Side-chain substitutions in a minibinder against GreA

A tyrosine in a loop, flanked by acidic residues, marks one end of a site on GreA, a bacterial transcription elongation factor. The site continues across neighboring strands to a proline and several serine-containing loops. A 64-residue minibinder lays the first of its three helices along this surface.

Target sequence: MEEKKNILTYEGLRKYEDELHNLKVVKRQEVAQKIKEAREQGDLSENAEYDAAKDEQRDIEARIEELEKLLKNAEVVVEDEVDLEKINIGCRVRILDMEYNEEMEYKIVGSTEANSLKGKISNESPVGKALIGAKVGDIVEVETQAGTITYKVLEIQRSN

Starting binder sequence: DMRRLRRALSLAQVLIAEAEHSPDAEGIYRDFLGLVEPTRRAGFDIRGFDRVYEKFRRLIRERQ

Predicted structure:
């Protein structure tokens, strides 16, 4: 199986890059200093402080490795280049919920950035999957165990 | 504020569909409760509330 890319928006990429930079430039140096200071005070009297600093160092290095792996496999969706003919990742869509007769606005994102309560719908969720590929004017039916949800696509925009 | 409630119910359907395939259906249910409970406590009575609430409860029970 080919390695699957992590799909990120620009905002998501920047967030992870900022975290990685802070870990490598700030936190790594801070913990190295803590270890140095613990050693200068003598081994027996400072085992707990030294051990705590070493634990922190291990956590920092593990997070760095995790972020480097995540970013190595990242594929960035550039929102300004998204084709607005059809709904896709990086689009903001306005739809009519035909049961409640209310207009809703959702942003279609990759699963790592999804937060349905904030209107960021994963392209892999049932609703997101059903919306992908739809055009303005389309009626989209989402079949769920609890029934069928019906939307009408009103508008497709670039995110922000 | 009936529009706000109708929008909350619309979003709740997204959450229900999501919960069908999530390993954390109880967390999603908790999020749903946070979304609608203020409106229910304010005394607004929309017939759709009970239907959505029962759909969630049934889904959670079946996943247990």
């Amino acid at each position: 199986m080919e390695e699957k890319k992590n799909i990120l928006t620009y905002e998501g990429l920047r967030k992870y890059e900022d975290e990685l930079h802070n870990l490598k430039v700030v936190k790594r140096q801070e913990v190295a200093q803590k270890i140095k200071e613990a050693r200068e005070q003598g081994d027996l009297s400072e085992n707990a402080e030294y051990d705590a600093a070493k634990d922190e160092q291990r956590d920092i290095e593990a997070r760095i490795e995790e972020l480097e792996k995540l970013l190595k496999n990242a594929e960035v969706v550039v929102e300004d280049e998204v084709d607005l003919e059809k709904i896709n990742i990086g689009c903001r869509v306005r739809i009519l919920d035909m049961e409640y007769n209310e207009e809703m606005e959702y942003k279609i994102v990759g699963s790592t950035e999804a937060n349905s309560l904030k209107g960021k719908i994963s392209n892999e969720s049932p609703v997101g999957k059903a919306l992908i590929g739809a055009k303005v004017g389309d009626i989209v039916e989402v079949e769920t165990q609890a029934g069928t949800i019906t939307y009408k696509v009103l508008e497709i925009q670039r995110s922000n | 504020d009936m529009r706000r409630l109708r929008r909350a119910l619309s979003l709740a359907q997204v959450l229900i569909a999501e919960a069908e395939h999530s390993p954390d259906a109880e967390g999603i249910y908790r999020d749903f409760l946070g979304l609608v409970e203020p409106t229910r406590r304010a005394g607004f009575d929309i017939r759709g509330f009970d239907r959505v609430y029962e759909k969630f409860r049934r889904l959670i029970r079946e996943r247990q």

Every structure and every effect on binding described here comes from computation rather than experiment. Each mutant is compared with the parent, the best design up to that point. Residues numbered up to 64 belong to the binder, and all higher numbers refer to GreA.

Introducing p.Ser10Thr and p.Leu11Phe together is predicted to lower binding sharply. In the parent's first helix, Ser10 hydrogen-bonds to target Asp97 and rests against Met104, while Leu11 meets Tyr106 and Leu117. The mutant cannot be placed reliably on the target. Both new side chains are bulkier and may crowd the interface, but their effects cannot be separated. The parent is retained.

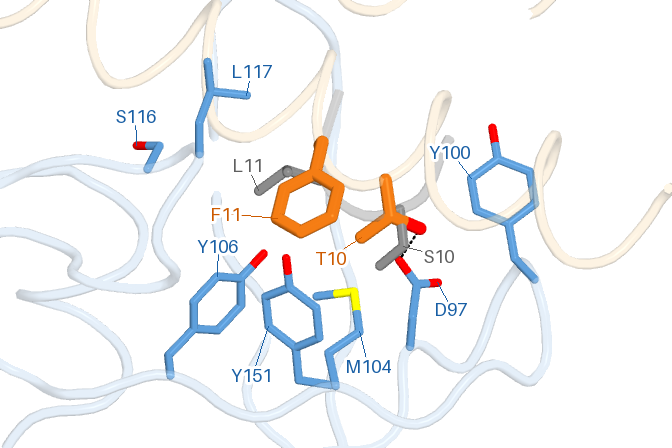
Substitutions p.Ser10Thr and p.Leu11Phe, with old side chains in gray, new ones in orange and target residues, including Asp97, Met104, Tyr106 and Leu117, in blue. In every panel, a dashed line is a polar contact in that particular model; the discussion ignores those that don't recur across predictions.

The substitution p.Asp31Gly, placed in the parent, leaves predicted binding about where it was. Asp31, in the second helix, lies against target Leu117, which glycine only grazes. That contact appears to contribute little, and the parent keeps its aspartate.

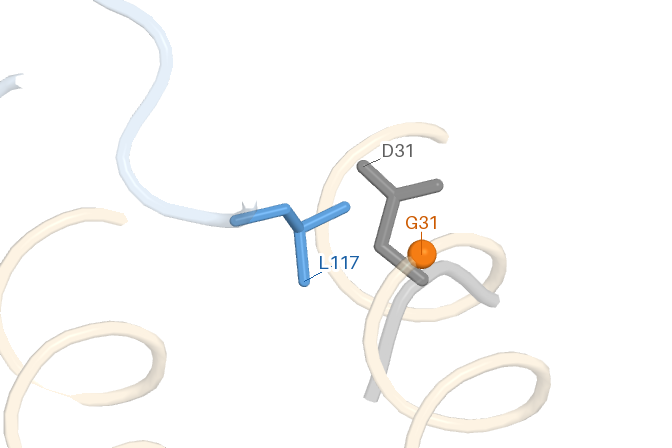
Substitution p.Asp31Gly beside target Leu117.

Given p.Ser10Arg and p.His21Asp, predicted binding drops. The parent's Ser10 bonds to target Asp97 and its His21 leans on Pro126, but the mutant has no dependable modelled position. Arginine could complement the nearby acids, yet may be too long for the space serine occupies. The new aspartate could also be responsible, and neither change is kept.

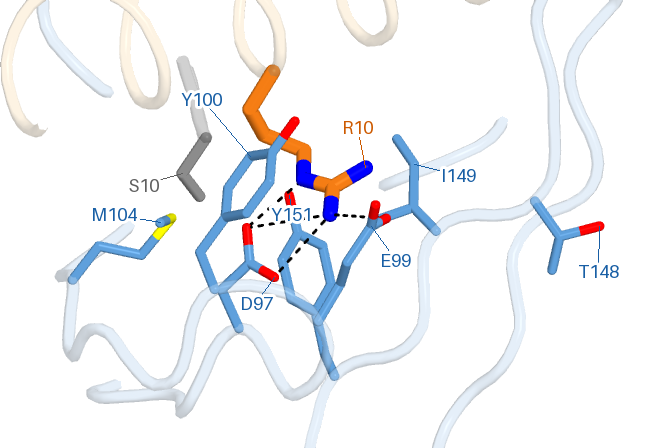
Substitution p.Ser10Arg among target residues including Asp97, Tyr100 and Met104.

Introducing p.Lys55Ala is expected to raise binding greatly. Lys55, in the third helix, touches target Ala146 and hydrogen-bonds to its backbone. Alanine gives up that bond and nestles against both Gln145 and Ala146, while binder Arg51 and Arg58 gain hydrogen bonds to the backbones of Ala146 and Gln145, respectively. A short side chain probably lets the helix settle against this loop, outweighing the loss of Arg7's bond to the Glu103 backbone and Leu11's contact with Tyr106. This mutant becomes the parent.

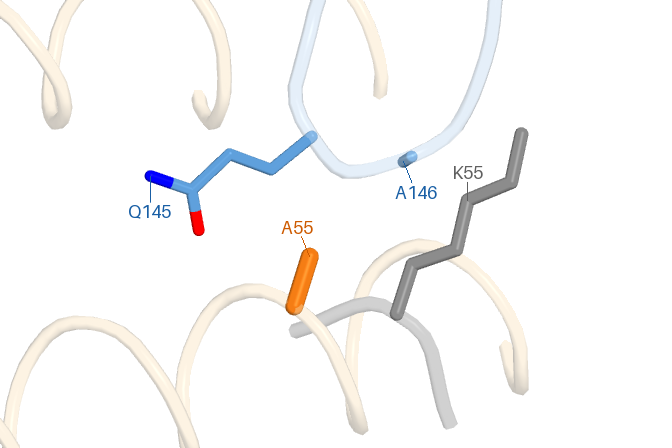
Substitution p.Lys55Ala beside target Gln145 and Ala146.

Placed in this parent, p.Asp1Ser and p.Leu15Met shift computed binding favorably. Position 1 makes no lasting target contact in either form. In the first helix, Leu15 only brushes target Ser116 and Leu117, whereas the longer, flexible methionine packs against Leu117. Binder Glu18 exchanges its hydrogen bond to Ser116 for one to the Ser122 backbone and gains contact with Ile121. Arg7 trades its Glu102 salt bridge for a bond to the Glu103 backbone, and Leu11 leaves Leu117. Methionine is the likelier contributor, but it is not tested alone, and both substitutions are carried forward.

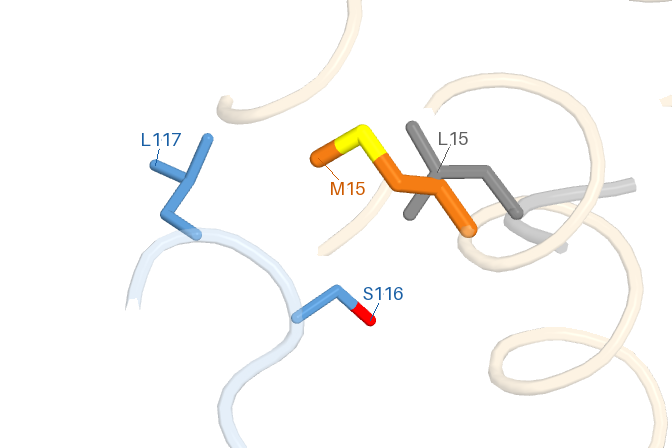
Substitution p.Leu15Met beside target Ser116 and Leu117.

Modelled binding, given p.Pro38Glu, stays level. Glutamate generally suits a helix better than proline, but neither residue holds a target contact from this position in the second helix. Binder Arg51 moves its hydrogen bond from target Tyr100 to the Ala146 backbone without evident benefit, so the parent stands.

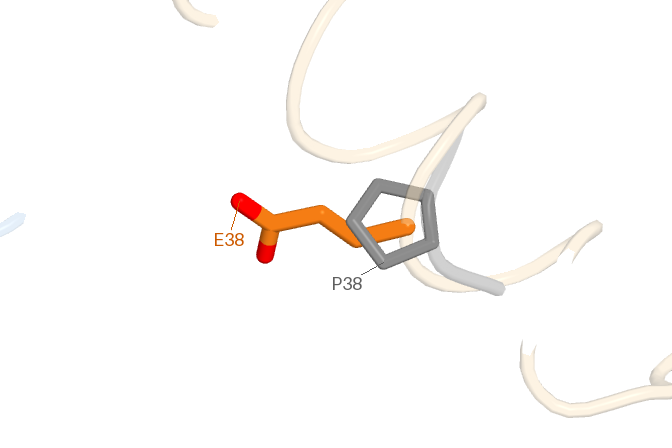
Substitution p.Pro38Glu, with no target residue near enough to show.

Introducing p.Leu9Asp is predicted to lower binding. Both side chains reach target Tyr100 from the first helix, but aspartate offers the aromatic ring less nonpolar surface and brings negative charge toward an acidic region, either of which could explain the decline. Binder Arg6 also loses its packing with Tyr100, as does Arg3 with Glu102. Leucine stays.

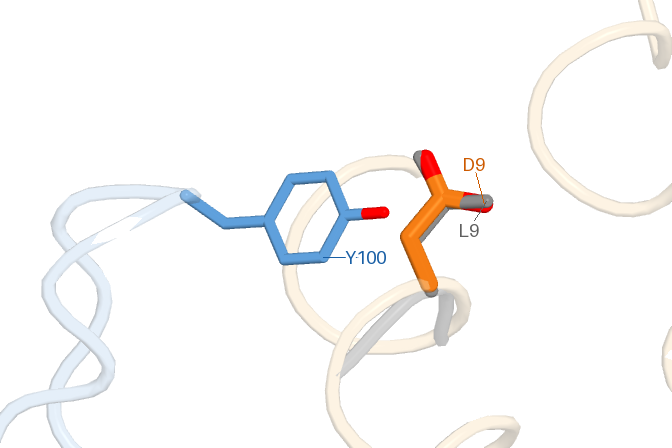
Substitution p.Leu9Asp beside target Tyr100.

In the parent, p.Glu20Ser leaves computed binding essentially unchanged. Glu20, late in the first helix, lies along target Thr144 and Gln145 and hydrogen-bonds to the Gln145 backbone. Serine merely skims Pro126. The contacts do not explain why this loss costs so little, and the substitution is not adopted.

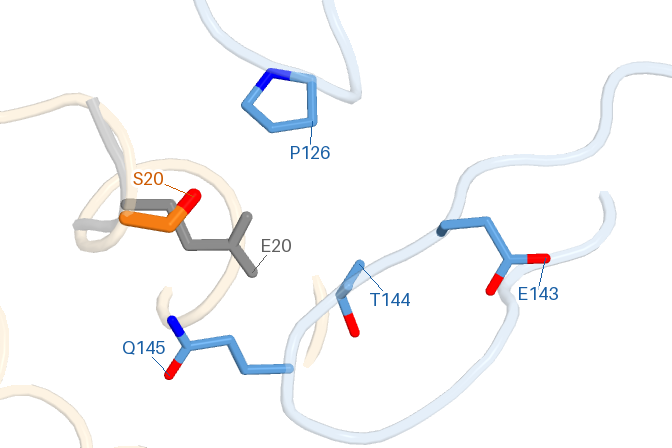
Substitution p.Glu20Ser near target Pro126, Thr144 and Gln145.

With p.His21Asn, predicted binding holds steady. Asparagine sits against target Ser125, as histidine does in the current parent, so one polar side chain seems to stand in for another. Binder Arg7 regains its Glu102 salt bridge and Glu20 reaches Pro126, but the mutant does not displace the parent.

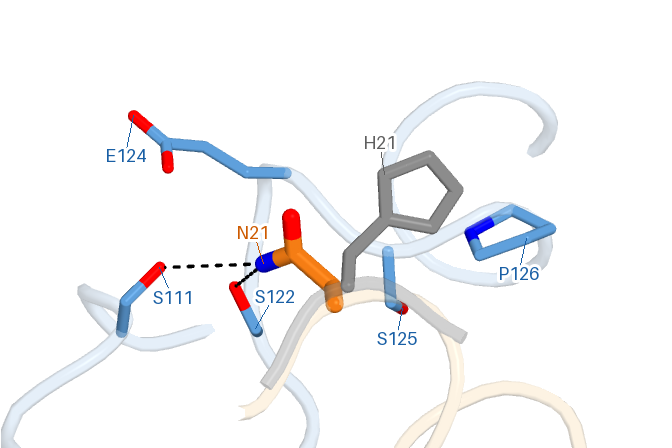
Substitution p.His21Asn near target Glu124, Ser125 and Pro126.

Introducing p.Ala17Tyr is expected to weaken binding severely. Ala17 fits its methyl group against target Pro126 and Thr144. Tyrosine spreads over Glu124, Ser125 and Pro126 and bonds to the Glu124 backbone, but neighboring binder Glu18 loses its contact with Ile121 and its hydrogen bonds to Ser125 and the Ser122 backbone. The large ring apparently disrupts interactions worth more than those it adds. Alanine is retained.

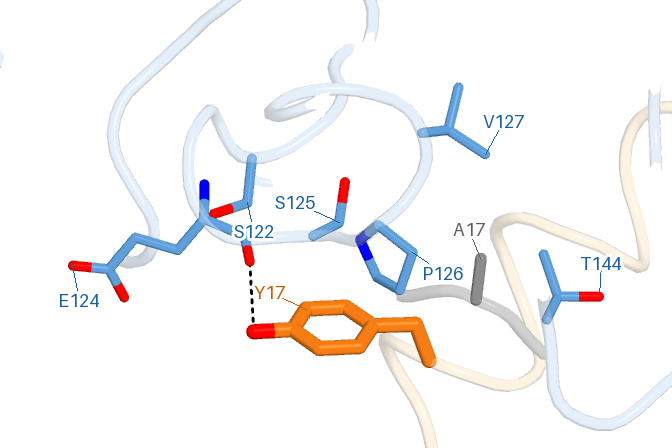
Substitution p.Ala17Tyr among target residues including Glu124, Ser125, Pro126 and Thr144.

Placing p.Glu20Met in the parent leaves modelled binding much as it was. Methionine covers target Pro126, Thr144 and Gln145 but lacks glutamate's backbone hydrogen bond. Binder Leu59 gains contact with Gln145, while Ala17 parts from Pro126 and Thr144. Gains and losses may cancel, and glutamate remains.

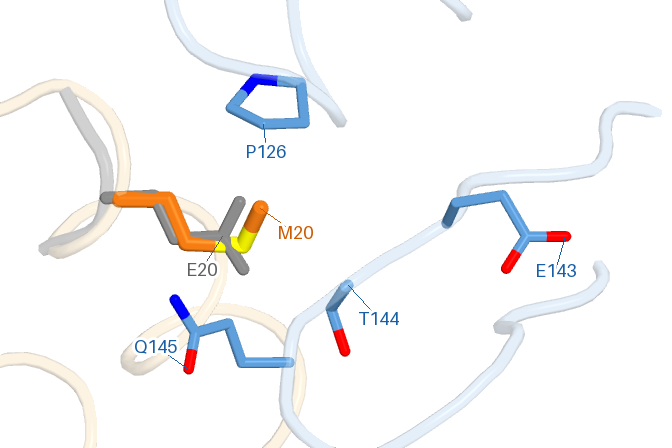
Substitution p.Glu20Met near target Pro126, Thr144 and Gln145.

Given p.His21Ala, predicted binding rises. Alanine preserves the contact with target Ser125, and binder Glu20 now touches Pro126. Since asparagine produces that same Glu20 contact without improvement, contacts alone do not account for the gain. Alanine's smaller size, preference for helices or lack of polar groups to bury may matter. This mutant becomes the parent.

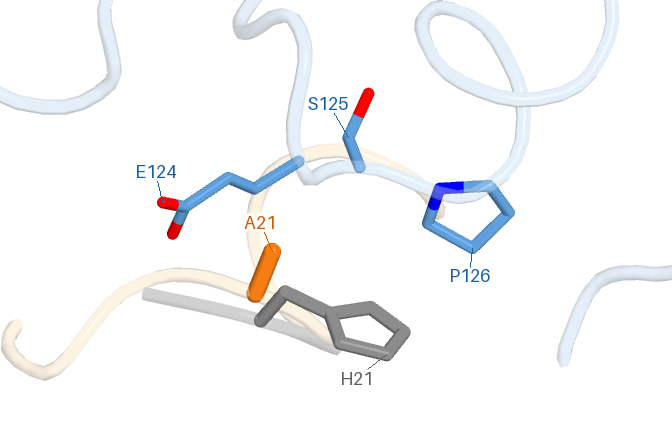
Substitution p.His21Ala beside target Glu124, Ser125 and Pro126.

Introducing p.Arg3Lys is predicted to leave binding intact. At the start of the first helix, Arg3 packs against target Glu102 and forms a salt bridge with it. Lysine keeps the charge pairing but loses the packing, apparently at little cost. The parent is unchanged.

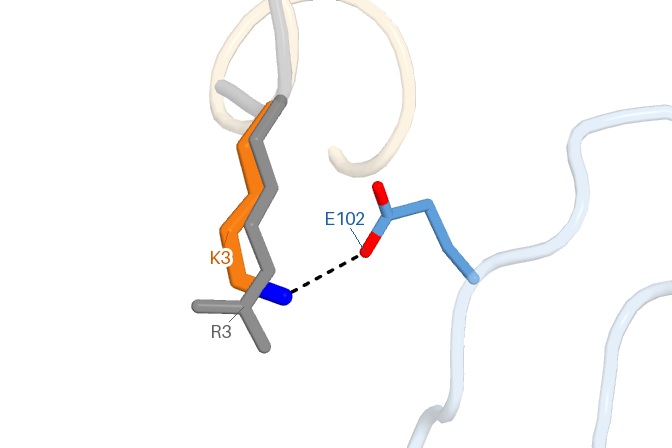
Substitution p.Arg3Lys beside target Glu102.

Together, p.Arg6Lys and p.Glu18Val shift computed binding unfavorably. Lysine retains Arg6's packing with target Tyr100 and Glu102 but not its salt bridge. Valine, short and nonpolar, cannot reproduce Glu18's hydrogen bonds to Ser125 and the Ser122 backbone, and makes only glancing contacts. Losing these bonds is a plausible cause, although neither substitution is examined alone. Both are set aside.

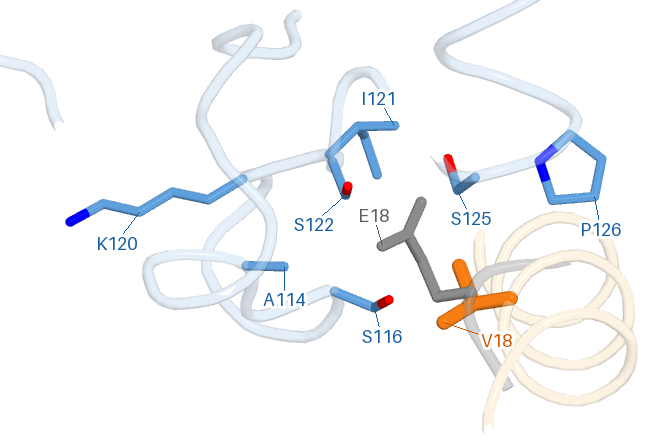
Substitution p.Glu18Val among target residues including Ser116, Ile121, Ser122 and Ser125.

Predicted binding, given p.Arg3Leu and p.Arg6Gln, stays level. Both arginines form salt bridges with target Glu102 in the parent. Leu3 has no persistent contact, and Gln6 touches Glu102 but leaves Tyr100. Binder Arg4 now pairs with Glu102, suggesting that neighboring positive charges can cover for one another. This tolerance also points, indirectly, to position 18 as the source of the preceding decline. The parent is kept.

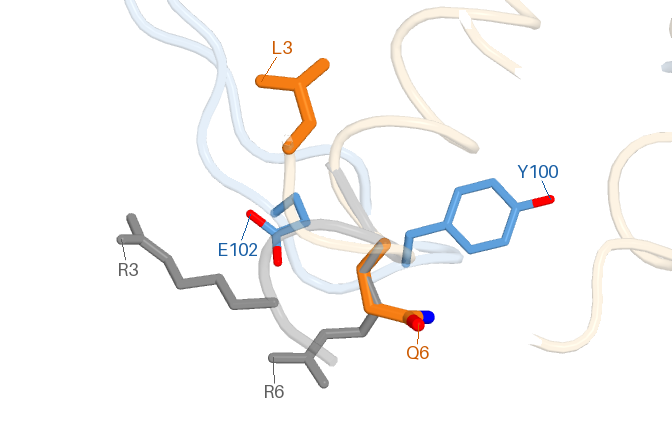
Substitutions p.Arg3Leu and p.Arg6Gln near target Tyr100 and Glu102.

Introducing p.Val14Ile and p.Arg51Lys is expected to leave binding about the same. In the middle of the first helix, isoleucine keeps valine's contact with target Tyr106 and extends to Val127, while binder Leu11 leaves Tyr106. In the third helix, lysine preserves Arg51's salt bridge to Glu99 but not its hydrogen bond to Tyr100. These conservative changes may be individually minor or may offset each other, and neither is adopted.

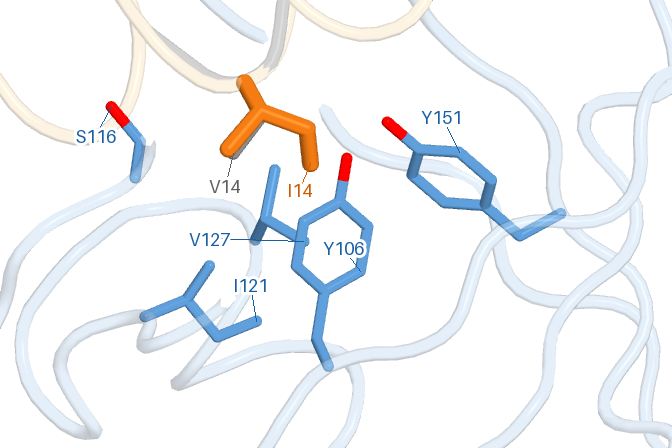
Substitution p.Val14Ile near target Tyr106, Ile121 and Val127.

The best design overall carries p.Asp1Ser, p.Leu15Met, p.His21Ala and p.Lys55Ala. Its interface is modelled with confidence, and its predicted binding is far better than that of the starting binder.

Final binder sequence: SMRRLRRALSLAQVMIAEAEASPDAEGIYRDFLGLVEPTRRAGFDIRGFDRVYEAFRRLIRERQ

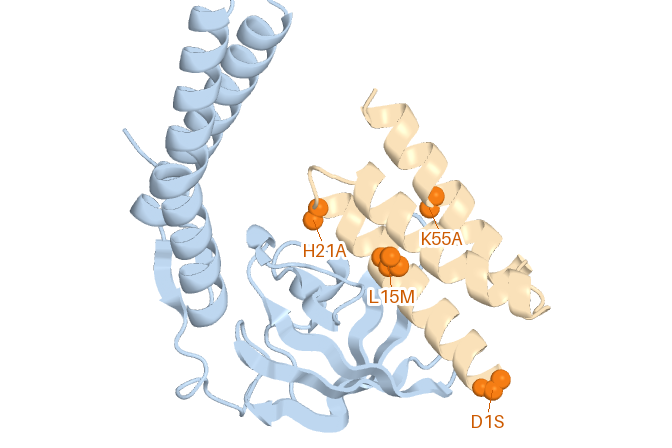
The final complex, with GreA in pale blue, the binder in pale orange and side chains that differ from the start as orange spheres.

The predictions favor a binder whose first helix carries most of the interface, with small residues where it approaches GreA closely: alanine at 17 by Pro126, alanine at 21 by Ser125, and probably serine at 10 by Asp97. Nonpolar side chains suit position 9 against Tyr100, positions 11 and 14 against Tyr106, and position 15 against Leu117, while glutamate at 18 supplies hydrogen bonds to Ser122 and Ser125. On the third helix, alanine is favored over lysine at 55, with Arg58 reaching the Gln145 backbone and a positive residue at 51 pairing with Glu99.

Position 20 tolerates varied chemistry, and the positive charge facing Glu102 can apparently come from any of several positions. The changes to avoid are an acid at 9, a large ring at 17 and, less certainly because they occur in double mutants, added bulk at 10 and 11 or loss of the hydrogen-bonding side chain at 18.